Engineer: Which surface of the target, a DUF2073 domain-containing protein from Acidianus, does the binder cover?

The target's sequence: MKEEIFLARDKCDLKTKMRECELIDLDKIYGLQETKHADLLLNCGELVIIIEETSTMRSADVTQIISTIDNLMKDKEKYGIRTDPKKYIGIVHSNSRVDSIGIKFLHSKTKGKMILNIANCCDDLPKKIRKYFSK

The starting 63-residue minibinder: NPVSEEVDQMFLQLHNFWQDHELTSSEKQQIESLYDAVDKGKFDDGDEAALEALVKELEEKYQ

Backbone model:
Amino acid sequence: MKEEIFLARDKCDLKTKMRECELIDLDKIYGLQETKHADLLLNCGELVIIIEETSTMRSADVTQIISTIDNLMKDKEKYGIRTDPKKYIGIVHSNSRVDSIGIKFLHSKTKGKMILNIANCCDDLPKKIRKYFSK
Amino acid sequence: NPVSEEVDQMFLQLHNFWQDHELTSSEKQQIESLYDAVDKGKFDDGDEAALEALVKELEEKYQ
């Protein structure tokens, strides 16, 4: 039986837990384009969070987040971003195992305005996001 | 995956400590050495013992 990857919106109630932010399904922005992209955008004004939902986290999930953040930085209006965000946060939201090689890869790519992290379970995701609100 | 699920979980705990606290240079060096051992495929029983000890040490320090 194939384990389904649950969305933060549908199973973790992220929209309710982060009501001050706008939660956007990136499929609505990319449509049918072949460009690989992360799953969710959470627009909190000064903070922009990109979330990739997966069962087992691997390096490819990190690459997909980085690519999505890079594209967003180049064309903020496409994503409905009308501010100048201080931080761009990428989070791999894993509902299962987190691969150590993926963790190392993620660690090596965090720099500048782009900060990368891992959330493991529904409660961990908003908790980690809220830490970035403290400057 | 060349390591056990338990080892993966301990590396995730180290990641969380690194994200949540200002670790010392020695702690950071130990973590990076352990990542390197996994990346090179040379992670042995000694590395696993060192990983476990480091996680326990950080848990007591930061709870």

Analyst: Its two helices cover a loop around Arg97, the helix carrying Lys104 and His107, the strand around Asn117, and another helix bearing Lys131. Every residue I name from 97 upward is the target's; lower numbers are the binder's. All structures and binding outcomes here are computed, not measured.

Engineer: The first round puts leucine in place of Phe11, which rests on Ser100; alanine in place of Leu14, which has no steady contact; and glutamate in place of Asp39, which pairs with Lys104. Does the binder hold on any differently?

Analyst: Yes, its predicted hold is weaker. Leu11 and Glu39 keep the old partners, and Ala14 stays clear of the target. Pro2, Ser4 and Asp8 lose contacts while His15 gains some, so no single cause stands out.

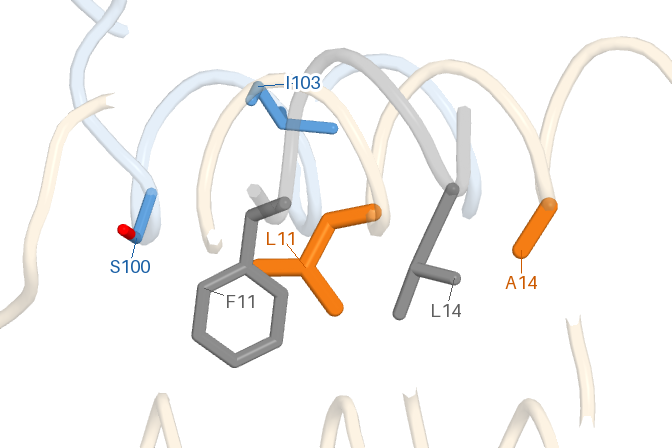
Leucine in place of Phe11 and alanine in place of Leu14 near Ser100 and Ile103, with old side chains gray, new ones orange and target residues blue. Each close-up shows one of several predicted models, with close polar atoms joined by dashes; some don't hold up in repeat predictions, and the text doesn't count them.

Engineer: Next come tyrosine in place of His15 and alanine in place of both Tyr35 and Val38. His15 touches Ile103 and Ile118 and hydrogen-bonds to Asn117, Tyr35 covers Ile103, Lys104 and His107, and Val38 grazes Ser100 and Ile101. What is the expected effect?

Analyst: Greatly diminished binding is expected, and the model cannot place the binder reliably. Enlarging a central residue while shrinking others may spoil the fit.

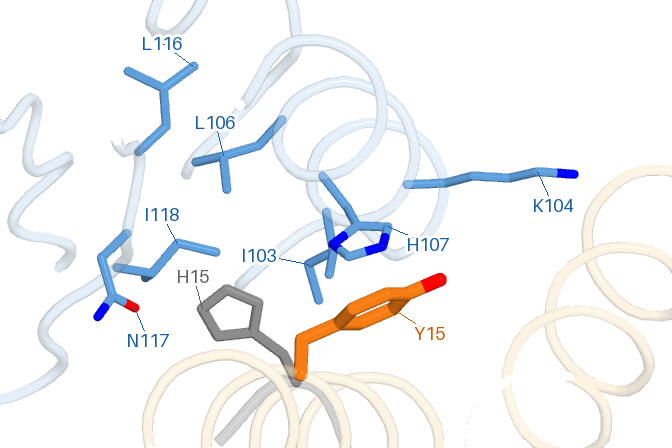
Tyrosine in place of His15, near Ile103, His107, Asn117 and Ile118.

Engineer: Take leucine in place of Phe11 again, with glutamine in place of Asn16, which hydrogen-bonds to Lys128, and methionine in place of Tyr35. How would you characterise binding?

Analyst: Severely impaired, in the prediction. Leu11 moves onto Ile103, Met35 keeps only Lys104 and His107, and Gln16 loses the hydrogen bond. Flexible methionine and the longer amide may both fit poorly.

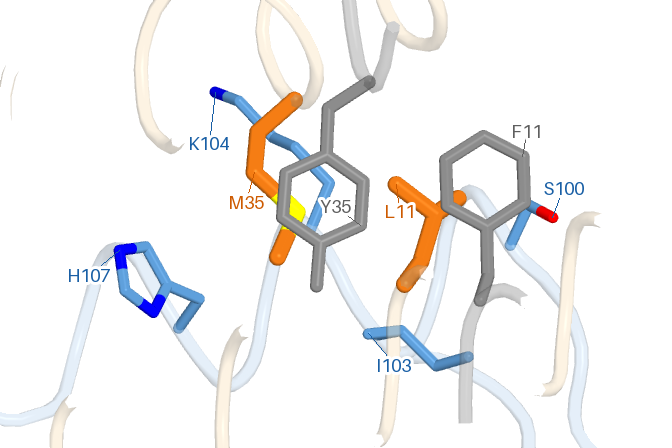
Methionine in place of Tyr35 and leucine in place of Phe11, with Ser100, Ile103, Lys104 and His107.

Engineer: Consider glycine in place of Asn1, threonine in place of Asp8 and leucine in place of Gln19. Asn1 touches Arg97 and bonds to Asp99. Asp8 pairs with Arg97 and bonds to Ser100, but sits near the like-charged Asp99. Gln19 lies against Asn117. Does this match the best design so far?

Analyst: Its predicted binding falls short. Leu19 adds Ile115, but Gly1 hardly reaches the target and Thr8 touches only Val98. Val3, Ser4 and Glu5 also let go of Arg97, so the N-terminal end probably loses its anchoring.

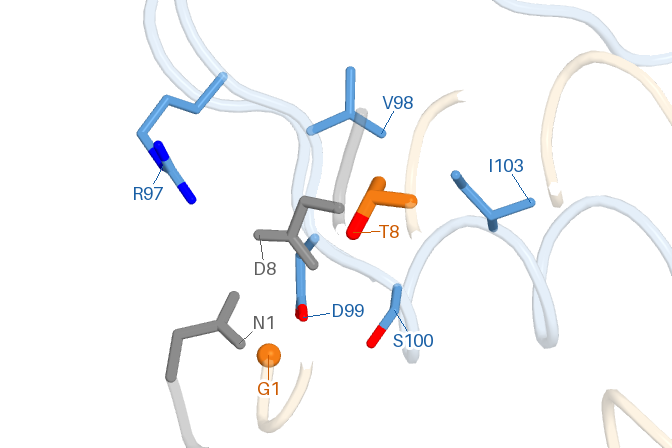
Threonine in place of Asp8 and glycine in place of Asn1, beside Arg97, Val98, Asp99 and Ser100.

Engineer: With histidine in place of Asn1 and isoleucine in place of Gln19, is it a better, worse or equivalent binder?

Analyst: A worse one, as modelled. Ile19 trades Asn117 for Ile115 and Tyr132, while His1 finds no steady partner and Pro2 leaves Ile101. A loosened N-terminus may again contribute.

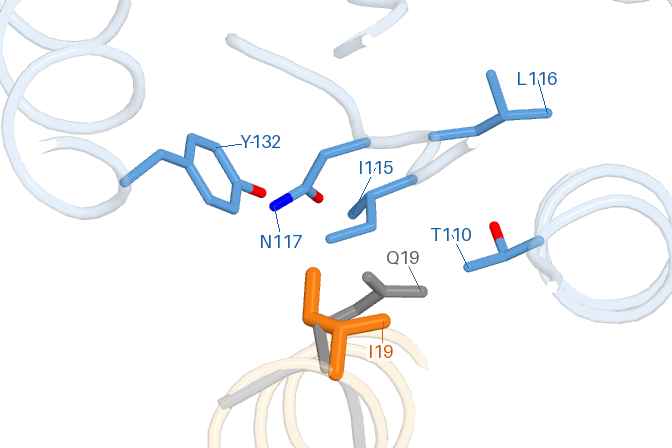
Isoleucine in place of Gln19 near Ile115, Asn117 and Tyr132, with the old binder laid onto the new pose.

Engineer: Leu12 nestles against Val98, Ile118 and Asn120, and Asp20 forms a salt bridge with Lys131. How does binding shift with methionine in place of Leu12 and leucine in place of Asp20?

Analyst: Sharply downward in the prediction, with no trustworthy arrangement of the complex. Leucine cannot supply a negative charge for Lys131, a plausible cause, though Met12 could share the blame.

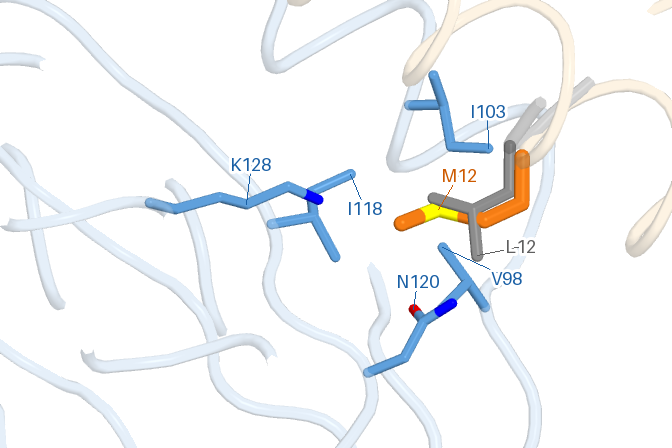
Methionine in place of Leu12, near Val98, Ile103, Ile118 and Asn120.

Engineer: Suppose we use leucine in place of both Phe11, on Ser100, and Tyr35, on Ile103, Lys104 and His107. Does the hold change?

Analyst: Yes, it is predicted to hold on better, and both mutations carry forward. Leu35 keeps tyrosine's partners, while Leu11 only brushes Ser100 and Ile103. Asp36 gains a salt bridge with Lys104, and His15 bonds to His107. Compact leucine at 35 may seat the helix better; Leu11, also present in losing rounds, is a less obvious cause.

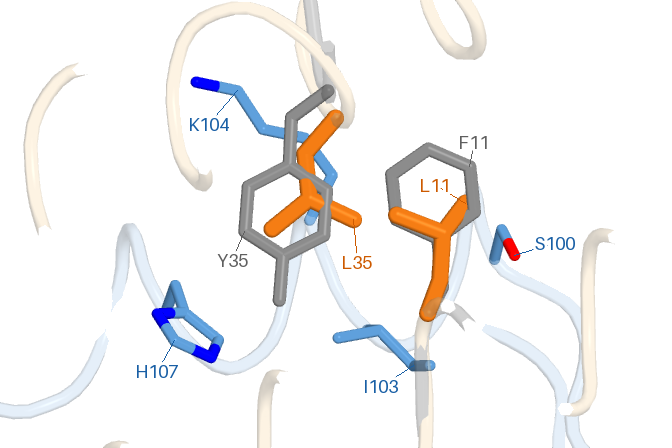
Leucine in place of Tyr35 and Phe11, facing Ser100, Ile103, Lys104 and His107.

Engineer: On that design, what should we expect from threonine in place of Asp8, still engaging Arg97 and Ser100 near Asp99, plus glutamine in place of Glu32, which now has no steady contact?

Analyst: Enhanced binding is expected, so both are kept. Thr8 sits against Val98 and Ser100, and Gln32 skims Lys104 and His107. Glu5 takes over the salt bridge to Arg97, and Asn1 bonds to Ser100. Removing the repulsion with Asp99 may pay off when neighbours supply these polar contacts, as they do not in the earlier Thr8 variant.

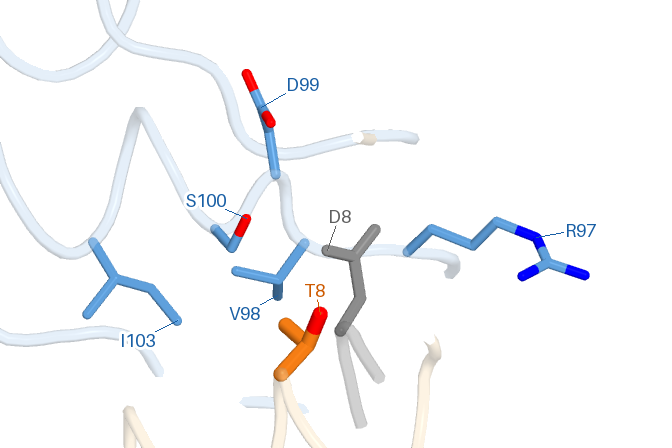
Threonine in place of Asp8, beside Arg97, Val98, Asp99 and Ser100.

Engineer: Now we have leucine in place of Pro2, which touches Ile101; asparagine in place of Asp20, paired with Lys131; and isoleucine in place of Leu35, lying on Lys104 and His107. What is the outcome?

Analyst: Predicted binding is heavily impaired, and the binder's position becomes uncertain. Asparagine keeps aspartate's shape without its charge, and isoleucine branches closer to the backbone than leucine. Either could matter, as could losing proline's rigidity.

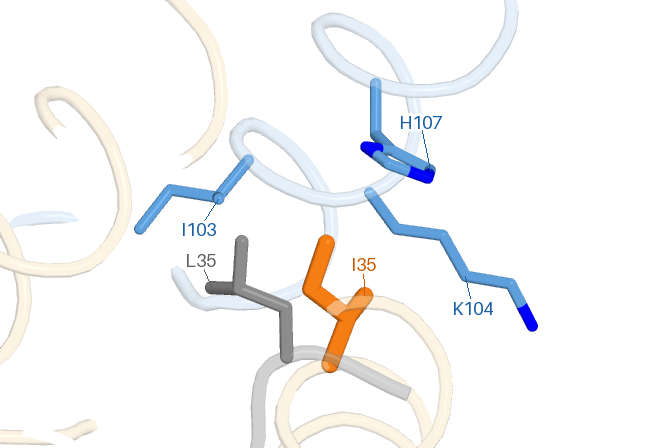
Isoleucine in place of Leu35, near Ile103, Lys104 and His107.

Engineer: Does glycine in place of Asp20, with alanine in place of Val38, now against Ser100 and Ile101, retain the binding of the best design so far?

Analyst: It falls far short in the model. Gly20 loses Lys131 and merely grazes Lys135, Ala38 scarcely reaches Ser100, and Asn1 and Pro2 lose their contacts. Every replacement of Asp20 accompanies a large drop, suggesting its charge matters, though it never changes alone.

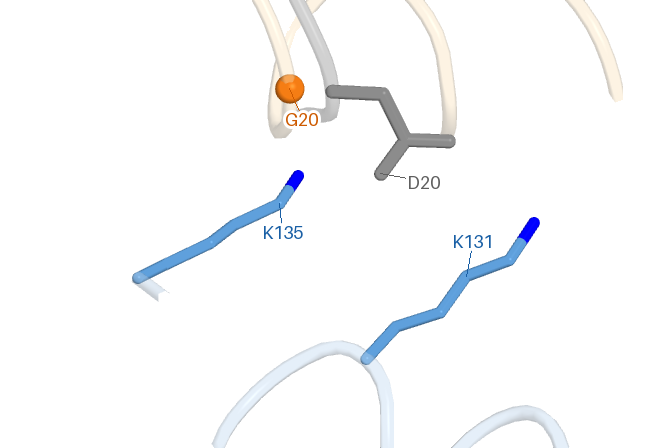
Glycine in place of Asp20, with Lys131 and Lys135.

Engineer: Evaluate phenylalanine in place of Trp18, leucine in place of Gln19 and glutamate in place of Asp39. Trp18 leans on His107, Gln19 now hydrogen-bonds to Asn117, Tyr132 and the Leu116 backbone, and Asp39 pairs with Lys104.

Analyst: A better binder by prediction, and all three carry forward. Phe18 touches Thr110 as well as His107, Leu19 lies across Ile115 and Asn117, Glu39 keeps the salt bridge, and Ile31 reaches His107. Nonpolar packing seems to outweigh the lost hydrogen bonds. Leu19 and Glu39 also appear in losing rounds, which points toward Phe18 without isolating it.

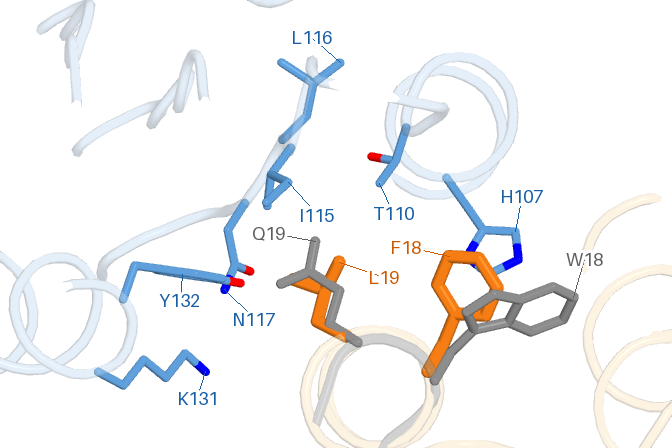
Leucine in place of Gln19 and phenylalanine in place of Trp18, near His107, Thr110, Ile115 and Asn117.

Engineer: From there, does binding shift with histidine in place of Phe18 and serine in place of Leu19, the residues covering His107, Thr110, Ile115 and Asn117?

Analyst: The prediction shifts downward. His18 keeps only His107, and Ser19 leaves the strand, making a backbone hydrogen bond with Lys135. These smaller, polar side chains probably cover the patch less well.

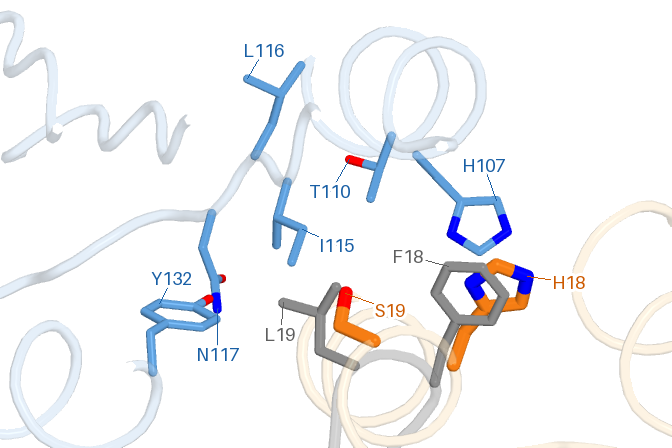
Serine in place of Leu19 and histidine in place of Phe18, near His107, Thr110, Ile115 and Asn117.

Engineer: What happens to the hold with tyrosine in place of both Asn1, bonded to Ser100, and Phe18, on His107 and Thr110?

Analyst: It loosens, as modelled. Tyr1 has no lasting contact, and Tyr18 keeps His107 but loses Thr110. The added hydroxyl may be awkward there, although the lost bonds to Ser100 could also count.

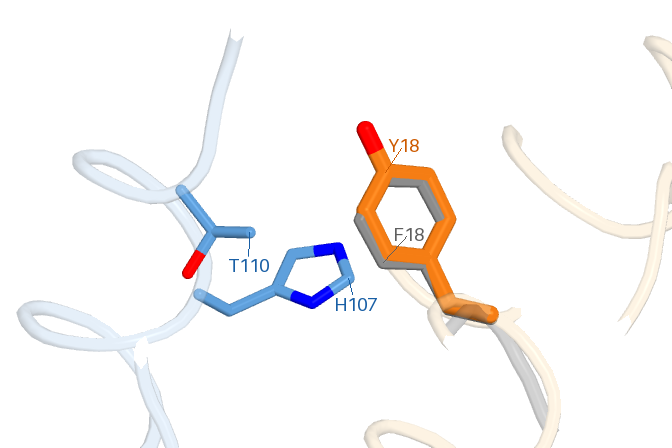
Tyrosine in place of Phe18, beside His107 and Thr110.

Engineer: This round has valine in place of Leu12, now on Ile118; phenylalanine in place of Leu19, on Ile115 and Asn117; and aspartate in place of Glu39, paired with Lys104. What effect is expected?

Analyst: Much weaker binding is expected. Asp39 keeps the salt bridge, but Val12 touches Ile103 instead, and Phe19 turns to His107 and Thr110. Phe18 loses Thr110 and Ile31 loses His107. The new ring may crowd its neighbour, while both nonpolar substitutions abandon the strand.

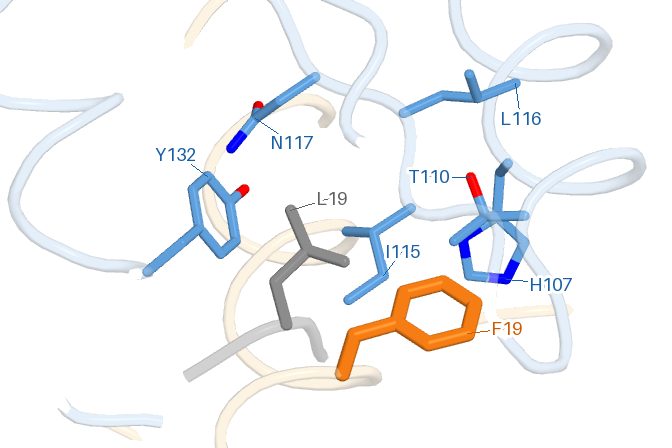
Phenylalanine in place of Leu19, among His107, Thr110, Ile115 and Asn117.

Engineer: Characterise proline in place of Asn1, bonded to Ser100, with aspartate in place of Gln32, at the fringe of Lys104 and His107.

Analyst: Predicted binding is essentially unchanged, and the best design so far stays. Pro1 just brushes Arg97, and Asp32 just brushes His107. Asn1's hydrogen bonds therefore look dispensable here, which cautions against blaming earlier drops on their loss alone.

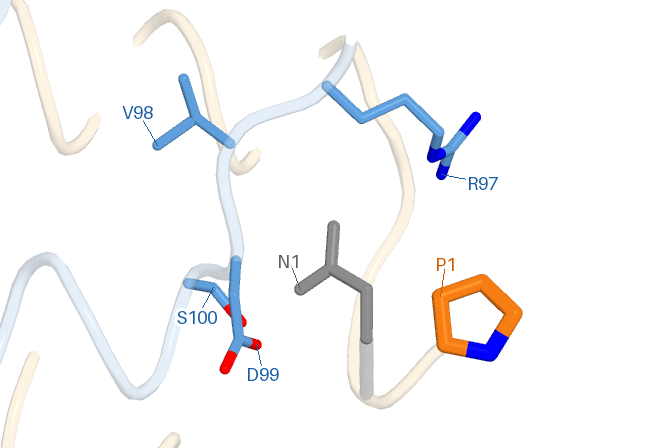
Proline in place of Asn1, near Arg97, Val98, Asp99 and Ser100.

Engineer: Take threonine in place of Val3, which grazes Ser100; tyrosine in place of Gln32; and glutamate in place of Asp36, paired with Lys104. Does that exceed, retain or fall short of the best design so far?

Analyst: It is predicted to fall short. Thr3 gains a hydrogen bond to Ser100, but Tyr32 and Glu36 hardly touch Lys104. The lost salt bridge may be responsible: the same charge on a longer side chain need not land in the same spot.

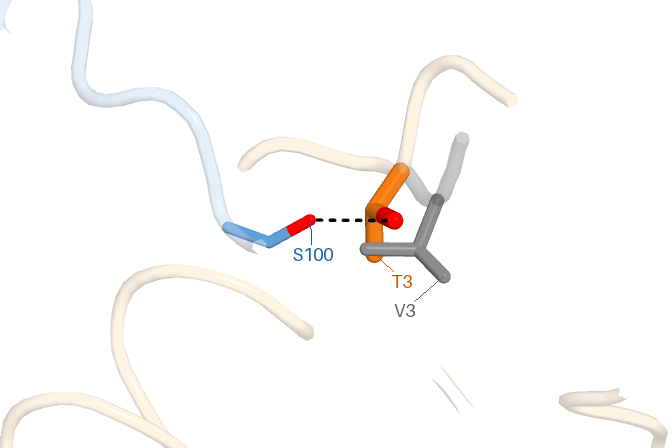
Threonine in place of Val3, beside Ser100.

Engineer: How do you rate leucine in place of Asn16, now bonded to Asn117, with asparagine in place of Phe18, on His107 and Thr110?

Analyst: As a worse binder, by prediction. Leucine's side chain cannot hydrogen-bond and only skims Asn117. Asn18 misses Thr110, as histidine and tyrosine do. Both losses plausibly contribute.

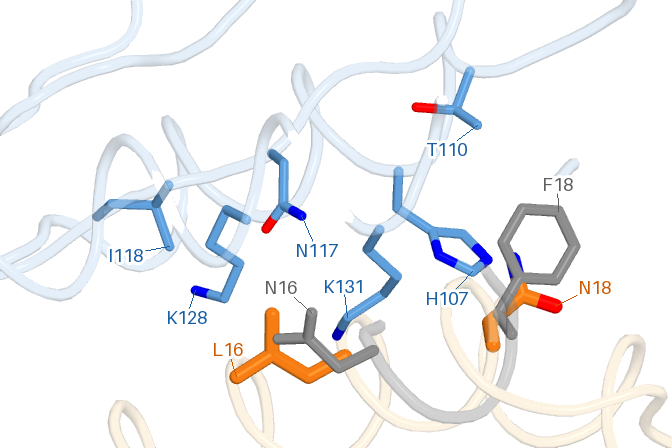
Asparagine in place of Phe18 and leucine in place of Asn16, near His107, Thr110 and Asn117.

Engineer: Which way does binding move with phenylalanine in place of the lightly engaged Gln32 and aspartate in place of Leu35, which rests on Lys104 and His107?

Analyst: Steeply downward in the model, with no dependable placement. Despite the nearby lysine, position 35 probably needs nonpolar packing, and burying a carboxylate is costly. Phe32's share is unresolved.

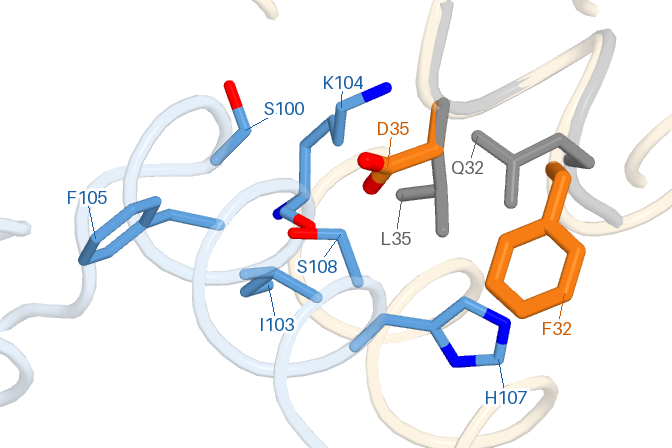
Phenylalanine in place of Gln32 and aspartate in place of Leu35 near Ile103, Lys104 and His107, with the variant laid onto the earlier design's pose.

Engineer: Which design is best overall?

Analyst: The one combining Thr8, Leu11, Phe18, Leu19, Gln32, Leu35 and Glu39. It is predicted to bind far better than the start, with a confidently modelled interface.

Its sequence: NPVSEEVTQMLLQLHNFFLDHELTSSEKQQIQSLLDAVEKGKFDDGDEAALEALVKELEEKYQ

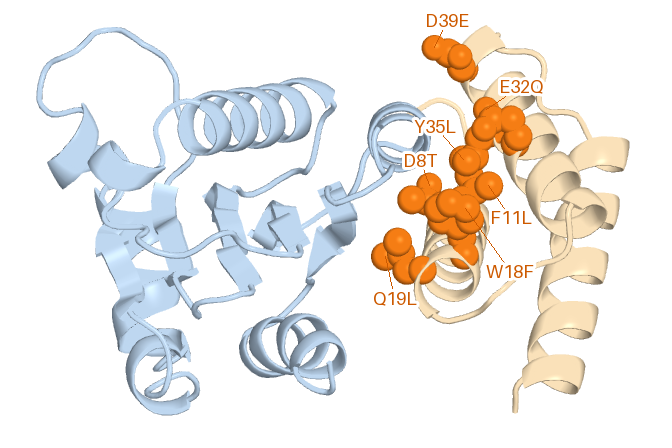
The whole final complex, with the target pale blue, the binder pale orange and side chains that differ from the start as orange spheres.

Engineer: So what does this target want from a binder?

Analyst: The predictions favor a closely fitted, mostly nonpolar centre: Leu12 on Ile118, Phe18 across His107 and Thr110, Leu19 on Ile115, Leu35 against Lys104 and His107, and Val38 on Ser100. His15 and Asn16 add hydrogen bonds to His107 and the strand. Around that centre they favor acids facing the target's positive charges: Asp20 for Lys131, Asp36 and Glu39 for Lys104, and Glu5 for Arg97, with neutral Thr8 near Asp99.

They disfavor removing the charge at 20, polar side chains at 18, shrinking Val38, and changing the leucines at 12, 19 or 35, even to other nonpolar residues. Since mutations always come in groups, these preferences remain inferences, best supported where several rounds agree.